Researcher: The target is the archaeal large ribosomal subunit protein eL30: MQEIERQIRMAVETGDVVLGSNQTIKLLKLGKPKLVIVAANCPAEIREDIEYYAELADVPVFVYPGTSMDLGDVCGRPHVVASMAVLDDGESDLIATVRKAMEEGAAPS

The starting binder is a nanobody: DVQLQESGGGLVQAGGSLRLSCAASGSGTVFNLMGWWRQAPGKEREFVARIDYFGRIKLADSVKGRFTISIDSAENTLALQMNRLKPEDTAVYYCFAYTATNYWGQGTQVTVSS

Structure prediction before any mutation:
Amino acid sequence: MQEIERQIRMAVETGDVVLGSNQTIKLLKLGKPKLVIVAANCPAEIREDIEYYAELADVPVFVYPGTSMDLGDVCGRPHVVASMAVLDDGESDLIATVRKAMEEGAAPS
Amino acid sequence: DVQLQESGGGLVQAGGSLRLSCAASGSGTVFNLMGWWRQAPGKEREFVARIDYFGRIKLADSVKGRFTISIDSAENTLALQMNRLKPEDTAVYYCFAYTATNYWGQGTQVTVSS
């Protein structure tokens, strides 16, 4: 848990990340994001739209296992973040880590 | 933390069926993936099936058409229905779940006799 949170924070600080559901969906429709993150309590209608457009664009969707308040804190923001788009993960390994885990399933370690 | 417990393994004749279950304990946890891997004696673990948060399923080629994966979100229970079992399916079957980290069950033995 803490490792993924560090990766998210580093992507926000050093990469190209857009916070917010409306902007995330807009960018997905244009095929721009490389990863989308949604909070566990992201409203179902928003989550379903994100999944739909992300599948069309072949963009992985990672469900952050905390609330939008928790995700806001991880991003270093004083507001909730229900969803966010990662266009560039900067100095983090966020995109590669999530893609590997989500596409291959976790190999037993 | 999440704990996973498999059940439903056992001895079955070739052509038979078994249903494996995996109960996940832990408060309100959301899983990006849940699924099954298996390990036969002297071999590395191999992927069997997984289902993601959105219900998208992937099966290994060796089990397509014979195995079905499903999840009961109300009971937080993952199931693997295994039909037309072959001796080659003999293995310890492990439940896994991915949130932001990997969780593994202890494994349940499936033995398919000829």
């Amino acid at each position: 848990m803490q490792e993924i949170e560090r990766q998210i924070r580093m992507a926000v600080e050093t990469g190209d990340v857009v916070l917010g559901s409306n902007q995330t969906i807009k960018l997905l429709k244009l095929g721009k994001p490389k990863l989308v993150i949604v909070a566990a309590n992201c409203p179902a209608e928003i989550r379903e739209d994100i999944e739909y457009y992300a599948e069309l664009a072949d963009v992985p969707v990672f469900v952050y296992p905390g609330t939008s308040m928790d995700l806001g804190d991880v991003c270093g923001r004083p507001h909730v973040v229900a969803s966010m788009a990662v266009l560039d993960d900067g100095e983090s390994d966020l995109i590669a880590t999530v893609r590997k885990a989500m596409e291959e399933g976790a190999a037993p370690s | 933390d999440v704990q996973l417990q498999e059940s439903g393994g056992g001895l079955v004749q070739a052509g038979g069926s078994l249903r494996l279950s995996c109960a996940a304990s832990g408060s309100g946890t959301v899983f990006n993936l849940m699924g099954w891997w298996r390990q036969a004696p002297g071999k590395e673990r191999e992927f069997v099936a997984r289902i993601d948060y959105f219900g998208r399923i992937k099966l290994a080629d060796s089990v397509k058409g014979r195995f079905t994966i499903s999840i009961d979100s109300a009971e937080n229970t993952l199931a693997l229905q295994m039909n037309r079992l072959k001796p080659e399916d003999t293995a310890v079957y492990y439940c896994f779940a991915y949130t932001a980290t990997n969780y593994w069950g202890q494994g349940t033995q499936v033995t398919v006799s000829s």

How does it sit?

Modeller: The structures and binding effects here all come from computation, not from measurement in a laboratory. Numbering is sequential along each chain and follows no antibody scheme. The nanobody's CDR1 lies against the target's strand at F62 and V63 and its helix at M102. CDR2 reaches the helix carrying R47 and E51. CDR3 spans the target's N-terminus, F62 and the stretch from A101 to A106, while framework residues meet the tail at A107 and P108.

Researcher: What about a candidate with N to Y at position 32, R to K at 50 and T to I at 99?

Modeller: The binder's N32 rests against the target's F62, V63 and M102 and hydrogen-bonds to the V63 backbone. Its R50 grazes M102 and E103, and T99 grazes F62. The candidate is predicted to bind far more weakly, and no reliable binding arrangement emerges. Tyrosine may be too large to replace asparagine, though any of the substitutions could contribute.

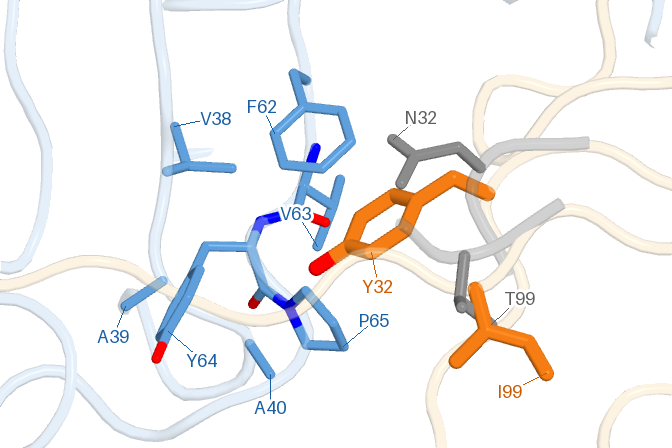
N to Y at 32 and T to I at 99 are overlaid on the baseline pose near target F62, V63 and P65, with old side chains gray, new ones orange and target residues blue. In every panel, a dashed line is a polar contact in that particular model; the description keeps to bonds found in a majority of the models.

Researcher: And V to P at position 30, F to V at 54 and R to Y at 56?

Modeller: The binder's V30 contacts target V63, F54 lies against R47, E51 and V61, and R56 forms a salt bridge with E51. The combination is expected to hurt badly, leaving the pose uncertain. Proline constrains the loop, valine covers less surface than phenylalanine, and tyrosine cannot supply the positive charge. Each is a plausible cost.

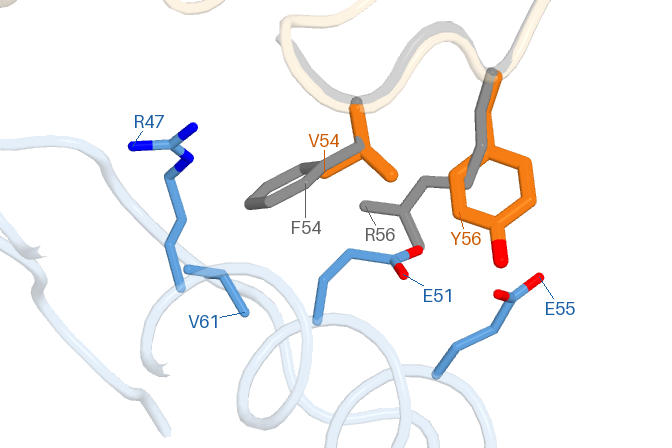
F to V at 54 and R to Y at 56 are overlaid on the baseline pose beside target R47, E51, E55 and V61.

Researcher: How does N to I at position 32 fare with R to K at 50?

Modeller: These replace the binder's asparagine on the target strand and its arginine near M102 and E103. The pair is predicted to be severely damaging, with no dependable placement. Isoleucine's side chain cannot hydrogen-bond, which may matter here, but the lysine is not ruled out.

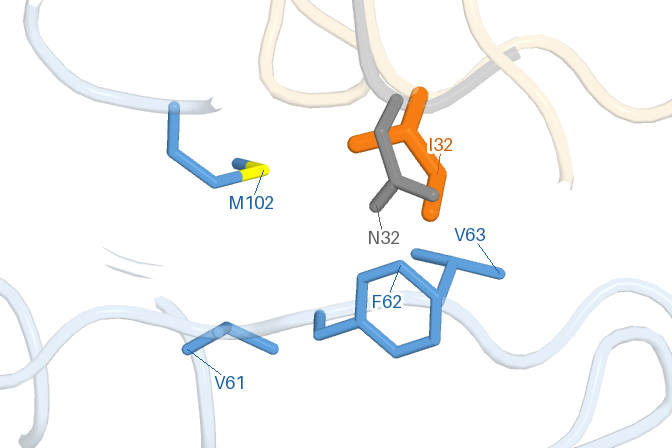
N to I at 32 is overlaid on the baseline pose near target F62, V63 and M102.

Researcher: Suppose it is N to S at position 32, with Y to R at 53?

Modeller: Besides N32 on the strand, this changes the binder's Y53, which leans on target R47 and V63. The candidate is expected to be a much weaker binder, and its position is unresolved. Serine is polar but may be too short, while the new arginine could be repelled by R47.

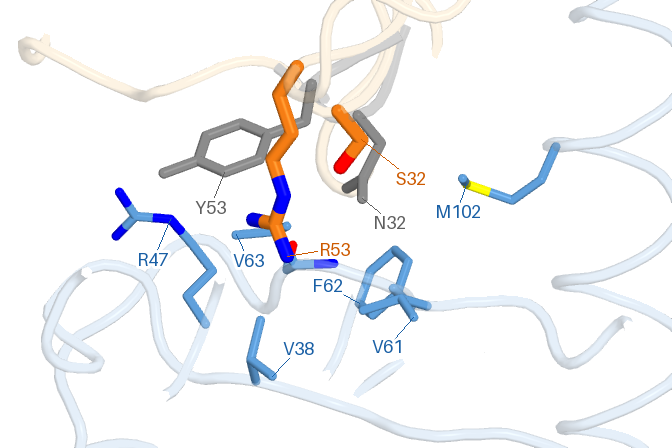
N to S at 32 and Y to R at 53 are overlaid on the baseline pose by target R47, F62 and V63.

Researcher: What does Y to D at position 98 do alone?

Modeller: The binder's Y98 nestles among target F62, A101 and M102. The substitution is predicted to weaken binding sharply, and no convincing complex forms. Those neighbours are hydrophobic, so exchanging a ring for a short, charged group probably loses packing and leaves the charge poorly solvated.

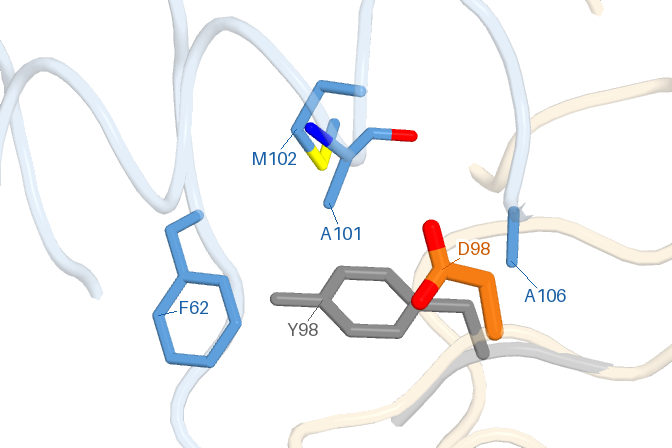
Y to D at 98 is overlaid on the baseline pose among target F62, A101 and M102.

Researcher: What about A to S at position 100 and N to L at 102?

Modeller: The binder's A100 touches target M1 and I4, and its N102 touches A106. Together the substitutions are predicted to be advantageous, and this candidate becomes the baseline. S100 keeps I4 but leaves M1, while L102 reaches G105 as well as A106. Leucine may suit that small, nonpolar patch better, though the serine's share is unknown.

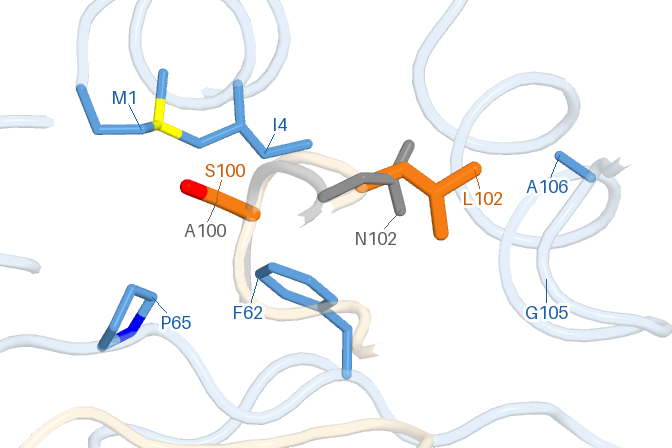
A to S at 100 and N to L at 102 appear with target M1, I4, G105 and A106.

Researcher: From there, N to M at position 32, F to Q at 96 and T to L at 99?

Modeller: The binder's N32 still holds the strand, F96 covers target G105, and T99 brushes F62. Binding is predicted to be far weaker, without a trustworthy pose. Losing the asparagine or the ring over glycine could explain it, and the leucine cannot be judged separately.

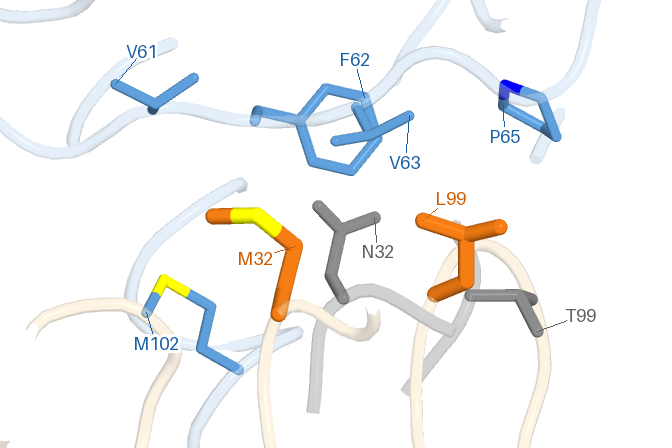
N to M at 32 and T to L at 99 appear near target F62, V63, P65 and M102.

Researcher: And R to F at position 50, F to N at 96 and L to Y at 102?

Modeller: In this baseline the binder's R50 hydrogen-bonds to the backbone of target E103. F96 sits on G105, and L102 on G105 and A106. The set is expected to hurt greatly, and the nanobody finds no clear seat. Phenylalanine lacks arginine's hydrogen-bond donors, and asparagine offers glycine little flat surface, so either may be costly.

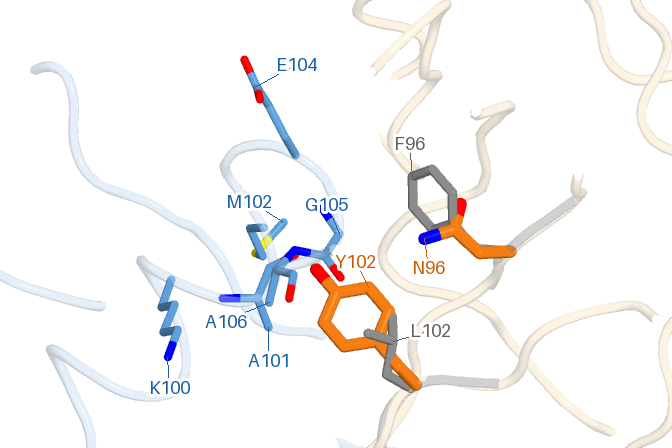
L to Y at 102 and F to N at 96 are overlaid on the baseline pose near target A101, G105 and A106.

Researcher: How about just L to V at position 33?

Modeller: The binder's L33 contacts target M102. Valine is predicted to be tolerated, with essentially no change, and the baseline stays. V33 still meets M102, so a smaller hydrophobic group seems sufficient. Elsewhere, the binder's F54 gains contact with V63 and Y53 loses R47.

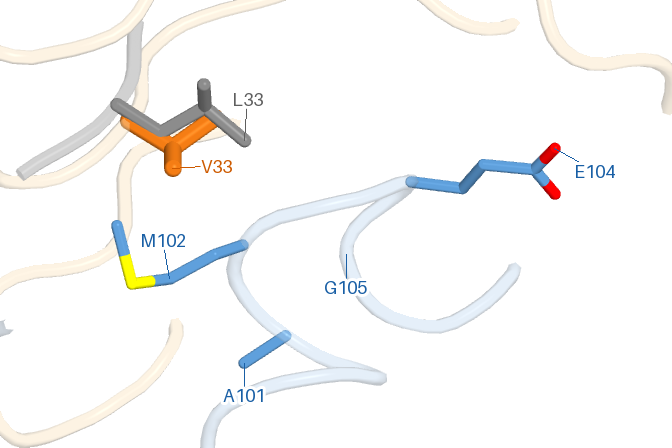
L to V at 33 appears beside target A101, M102, E104 and G105.

Researcher: What happens with F to H at position 54 and Y to V at 98?

Modeller: The binder's F54 lies against target R47, E51 and V61, and Y98 against F62, A101 and M102. A far weaker binder is expected, with no settled orientation. Histidine is more polar than phenylalanine and valine much smaller than tyrosine, so packing may suffer at both sites.

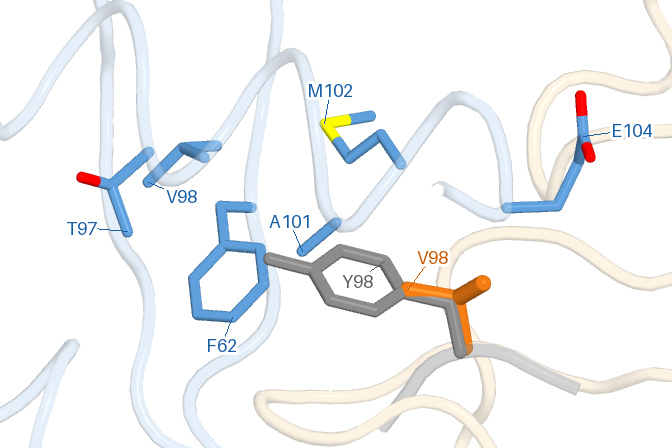
Y to V at 98 appears among target F62, A101 and M102.

Researcher: And F to R at position 54 by itself?

Modeller: This removes the binder's ring from target R47, E51 and V61, and is predicted to weaken binding. The baseline stands. R54 contacts E51, hydrogen-bonds to its backbone and forms a salt bridge with E55. The binder's Y53 trades R47 for packing and a hydrogen bond with E51, K58 pairs with E103, and V30 loses a contact with P65. The added polar interactions apparently do not repay the lost packing on R47 and V61.

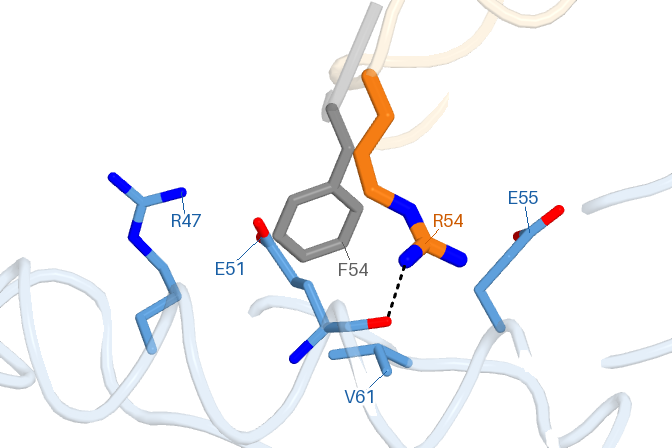
F to R at 54 appears with target R47, E51, E55 and V61.

Researcher: What about V to D at position 30?

Modeller: The binder's V30 sits against target V63 and P65. Aspartate is predicted to be very damaging, and the pose becomes unreliable. These nonpolar neighbours probably offer nothing to compensate a charge.

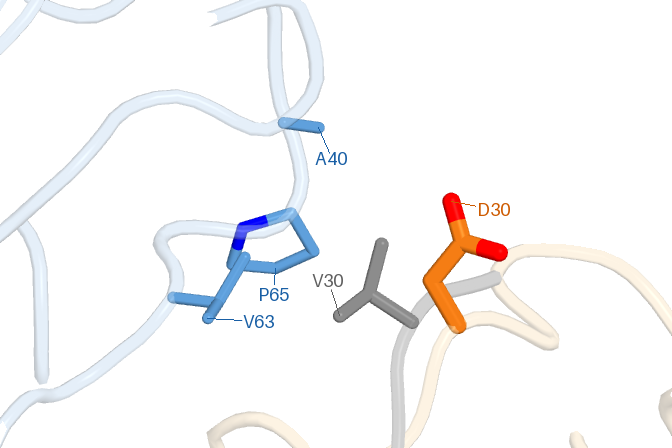
V to D at 30 is overlaid on the baseline pose near target A40, V63 and P65.

Researcher: And V to W at position 30?

Modeller: It replaces the same valine against target V63 and P65. The candidate is predicted to bind much more weakly, with no credible placement. Tryptophan is hydrophobic but far bulkier, so the site probably constrains size as well as polarity.

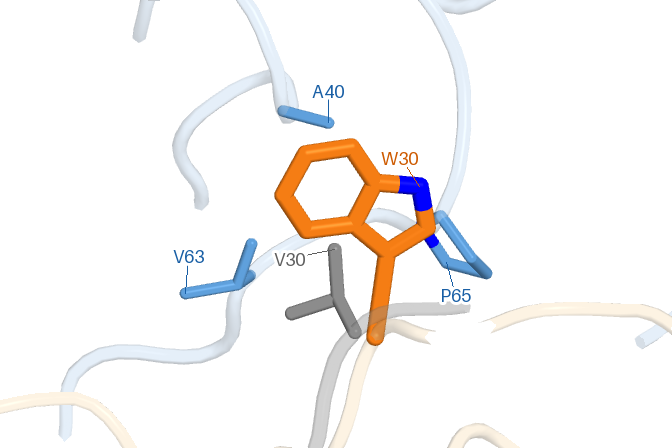
V to W at 30 appears beside target A40, V63 and P65.

Researcher: What of Y to W at position 53 with L to W at 102?

Modeller: The binder's Y53 touches target R47 and V63, and L102 touches G105 and A106. The pair is predicted to be tolerated, leaving binding about level and the baseline unchanged. W53 keeps the same partners, while W102 shifts to A101, A107 and P108. The binder's V30 loses P65 and Y98 loses M102. There seems to be room for large rings, but no net reward.

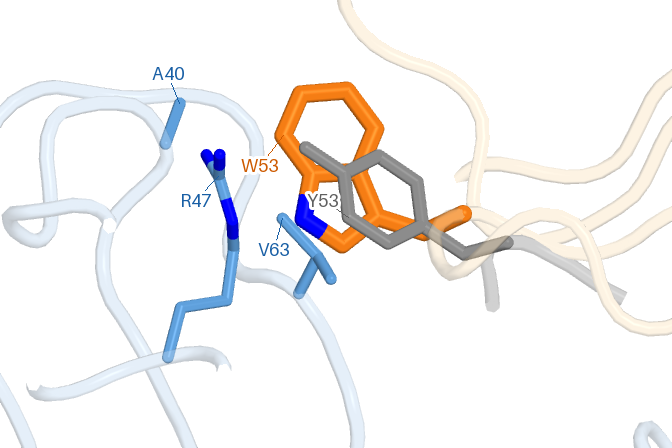
Y to W at 53 appears with target A40, R47 and V63.

Researcher: Then N to V at position 32, L to T at 33 and T to M at 99?

Modeller: The binder's N32 bonds to the target's V63 backbone, L33 meets M102, and T99 skims F62. This is expected to hurt heavily, and no firm pose results. Every replacement of N32 has fared similarly, suggesting that its size and polarity matter, although each comes with other substitutions.

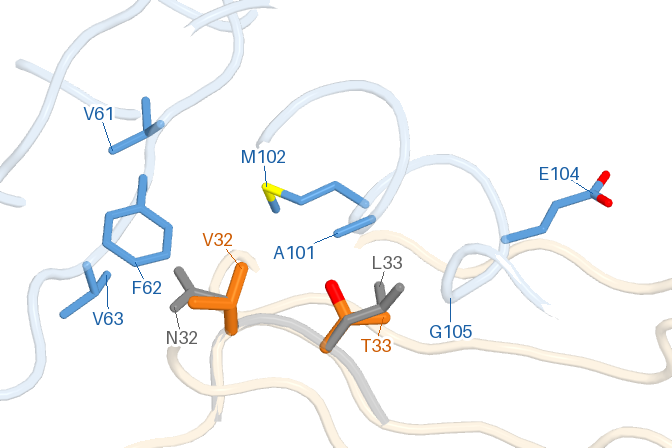
N to V at 32 and L to T at 33 are overlaid on the baseline pose near target F62, V63 and M102.

Researcher: How about L to V at position 33, D to T at 52 and Y to F at 98?

Modeller: The binder's L33 meets target M102, D52 has no lasting target contact, and Y98 sits among F62, A101 and M102. The candidate is predicted to bind far more tightly and becomes the baseline. V33 and F98 keep their partners, and T52 just reaches M102. The binder's R50 gains a salt bridge with E103, F54 reaches V63, and R56 hydrogen-bonds to the V59 backbone, while V30 loses P65 and Y53 loses R47.

Since valine alone makes little difference, the gain probably involves positions 52, 98 or both. Dropping the hydroxyl may suit the hydrophobic patch, and removing aspartate may free R50 to pair with the target.

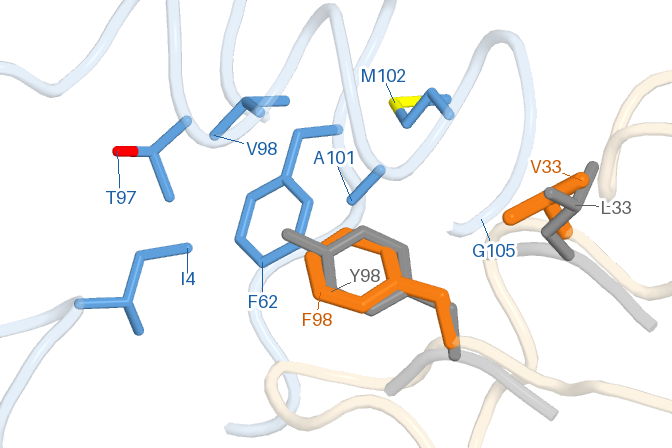
Y to F at 98 and L to V at 33 appear with target F62, A101 and M102.

Researcher: What does F to I at position 31 do?

Modeller: The binder's F31 makes no persistent contact with the target. The substitution is expected to help, and it is carried into the baseline. I31 makes none either, though the binder's T29 now meets target P65. CDR1 may settle differently, but direct contacts do not explain the gain.

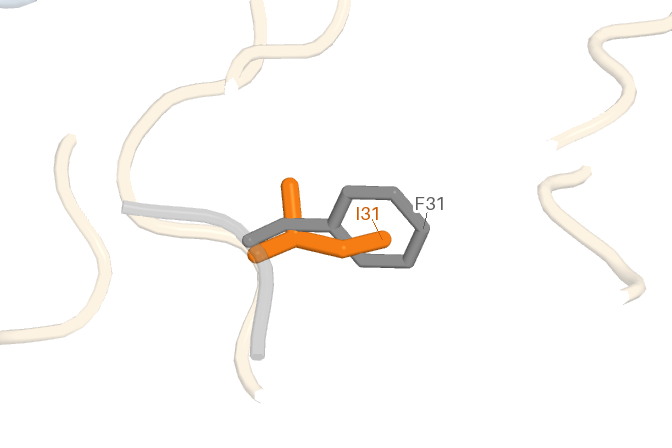
F to I at 31 appears with no target residue close enough to draw.

Researcher: And F to R at position 54 with F to H at 96?

Modeller: The binder's F54 now covers target R47, E51, V61 and V63, and F96 covers E104 and G105. The pair is predicted to weaken binding greatly, leaving the pose in doubt, so it is not kept. Arginine alone is unfavorable in an earlier baseline, and a more polar ring at 96 may add to the cost.

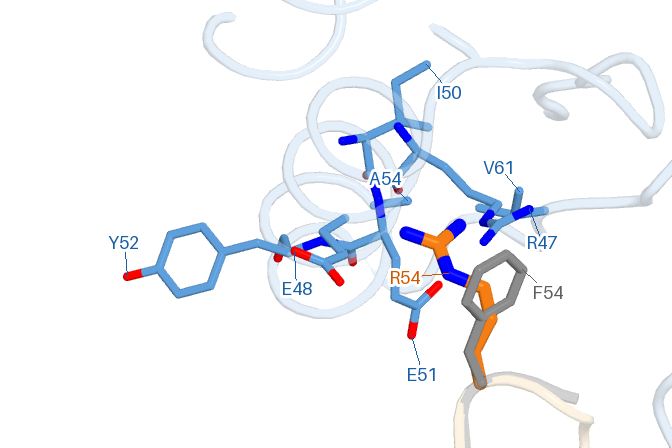
F to R at 54 is overlaid on the baseline pose near target R47, E51 and V61.

Researcher: Which design comes out best overall?

Modeller: The one carrying F to I at position 31, L to V at 33, D to T at 52, Y to F at 98, A to S at 100 and N to L at 102. It is expected to be a far stronger binder than the starting design, and its interface is modelled with confidence.

Its sequence is: DVQLQESGGGLVQAGGSLRLSCAASGSGTVINVMGWWRQAPGKEREFVARITYFGRIKLADSVKGRFTISIDSAENTLALQMNRLKPEDTAVYYCFAFTSTLYWGQGTQVTVSS

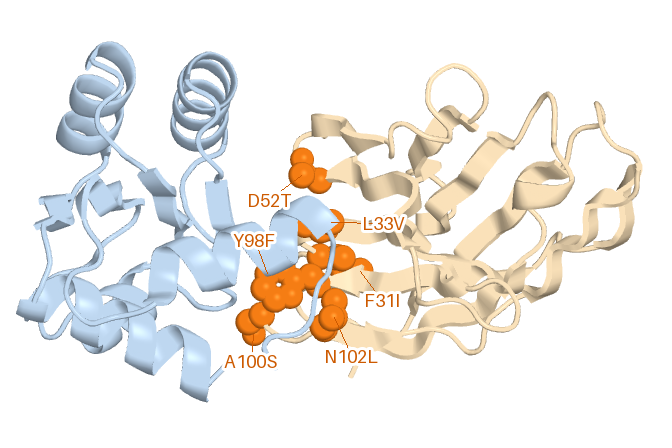
The whole final complex shows the target in pale blue and the binder in pale orange, with side chains that differ from the start as orange spheres.

Researcher: So what does this target want from a binder?

Modeller: The predictions favor hydrophobic packing over the target's V61, F62, V63, A101 and M102. On the binder, that means aromatic rings at 54 and 98, a compact nonpolar residue at 30, and valine or leucine at 33. They also favor keeping N32, with its hydrogen bond to the V63 backbone, and F96 over G105, though neither is changed in isolation.

Around that core, the binder's R56 pairs with target E51, R50 with E103, and K58 with E103 and E104. Isoleucine is preferred to phenylalanine at 31, while T52, S100 and L102 have support only in combination. The predictions argue against charge at 30 or 98, bulk at 30, and trading the ring at 54 for arginine, even when that adds a salt bridge.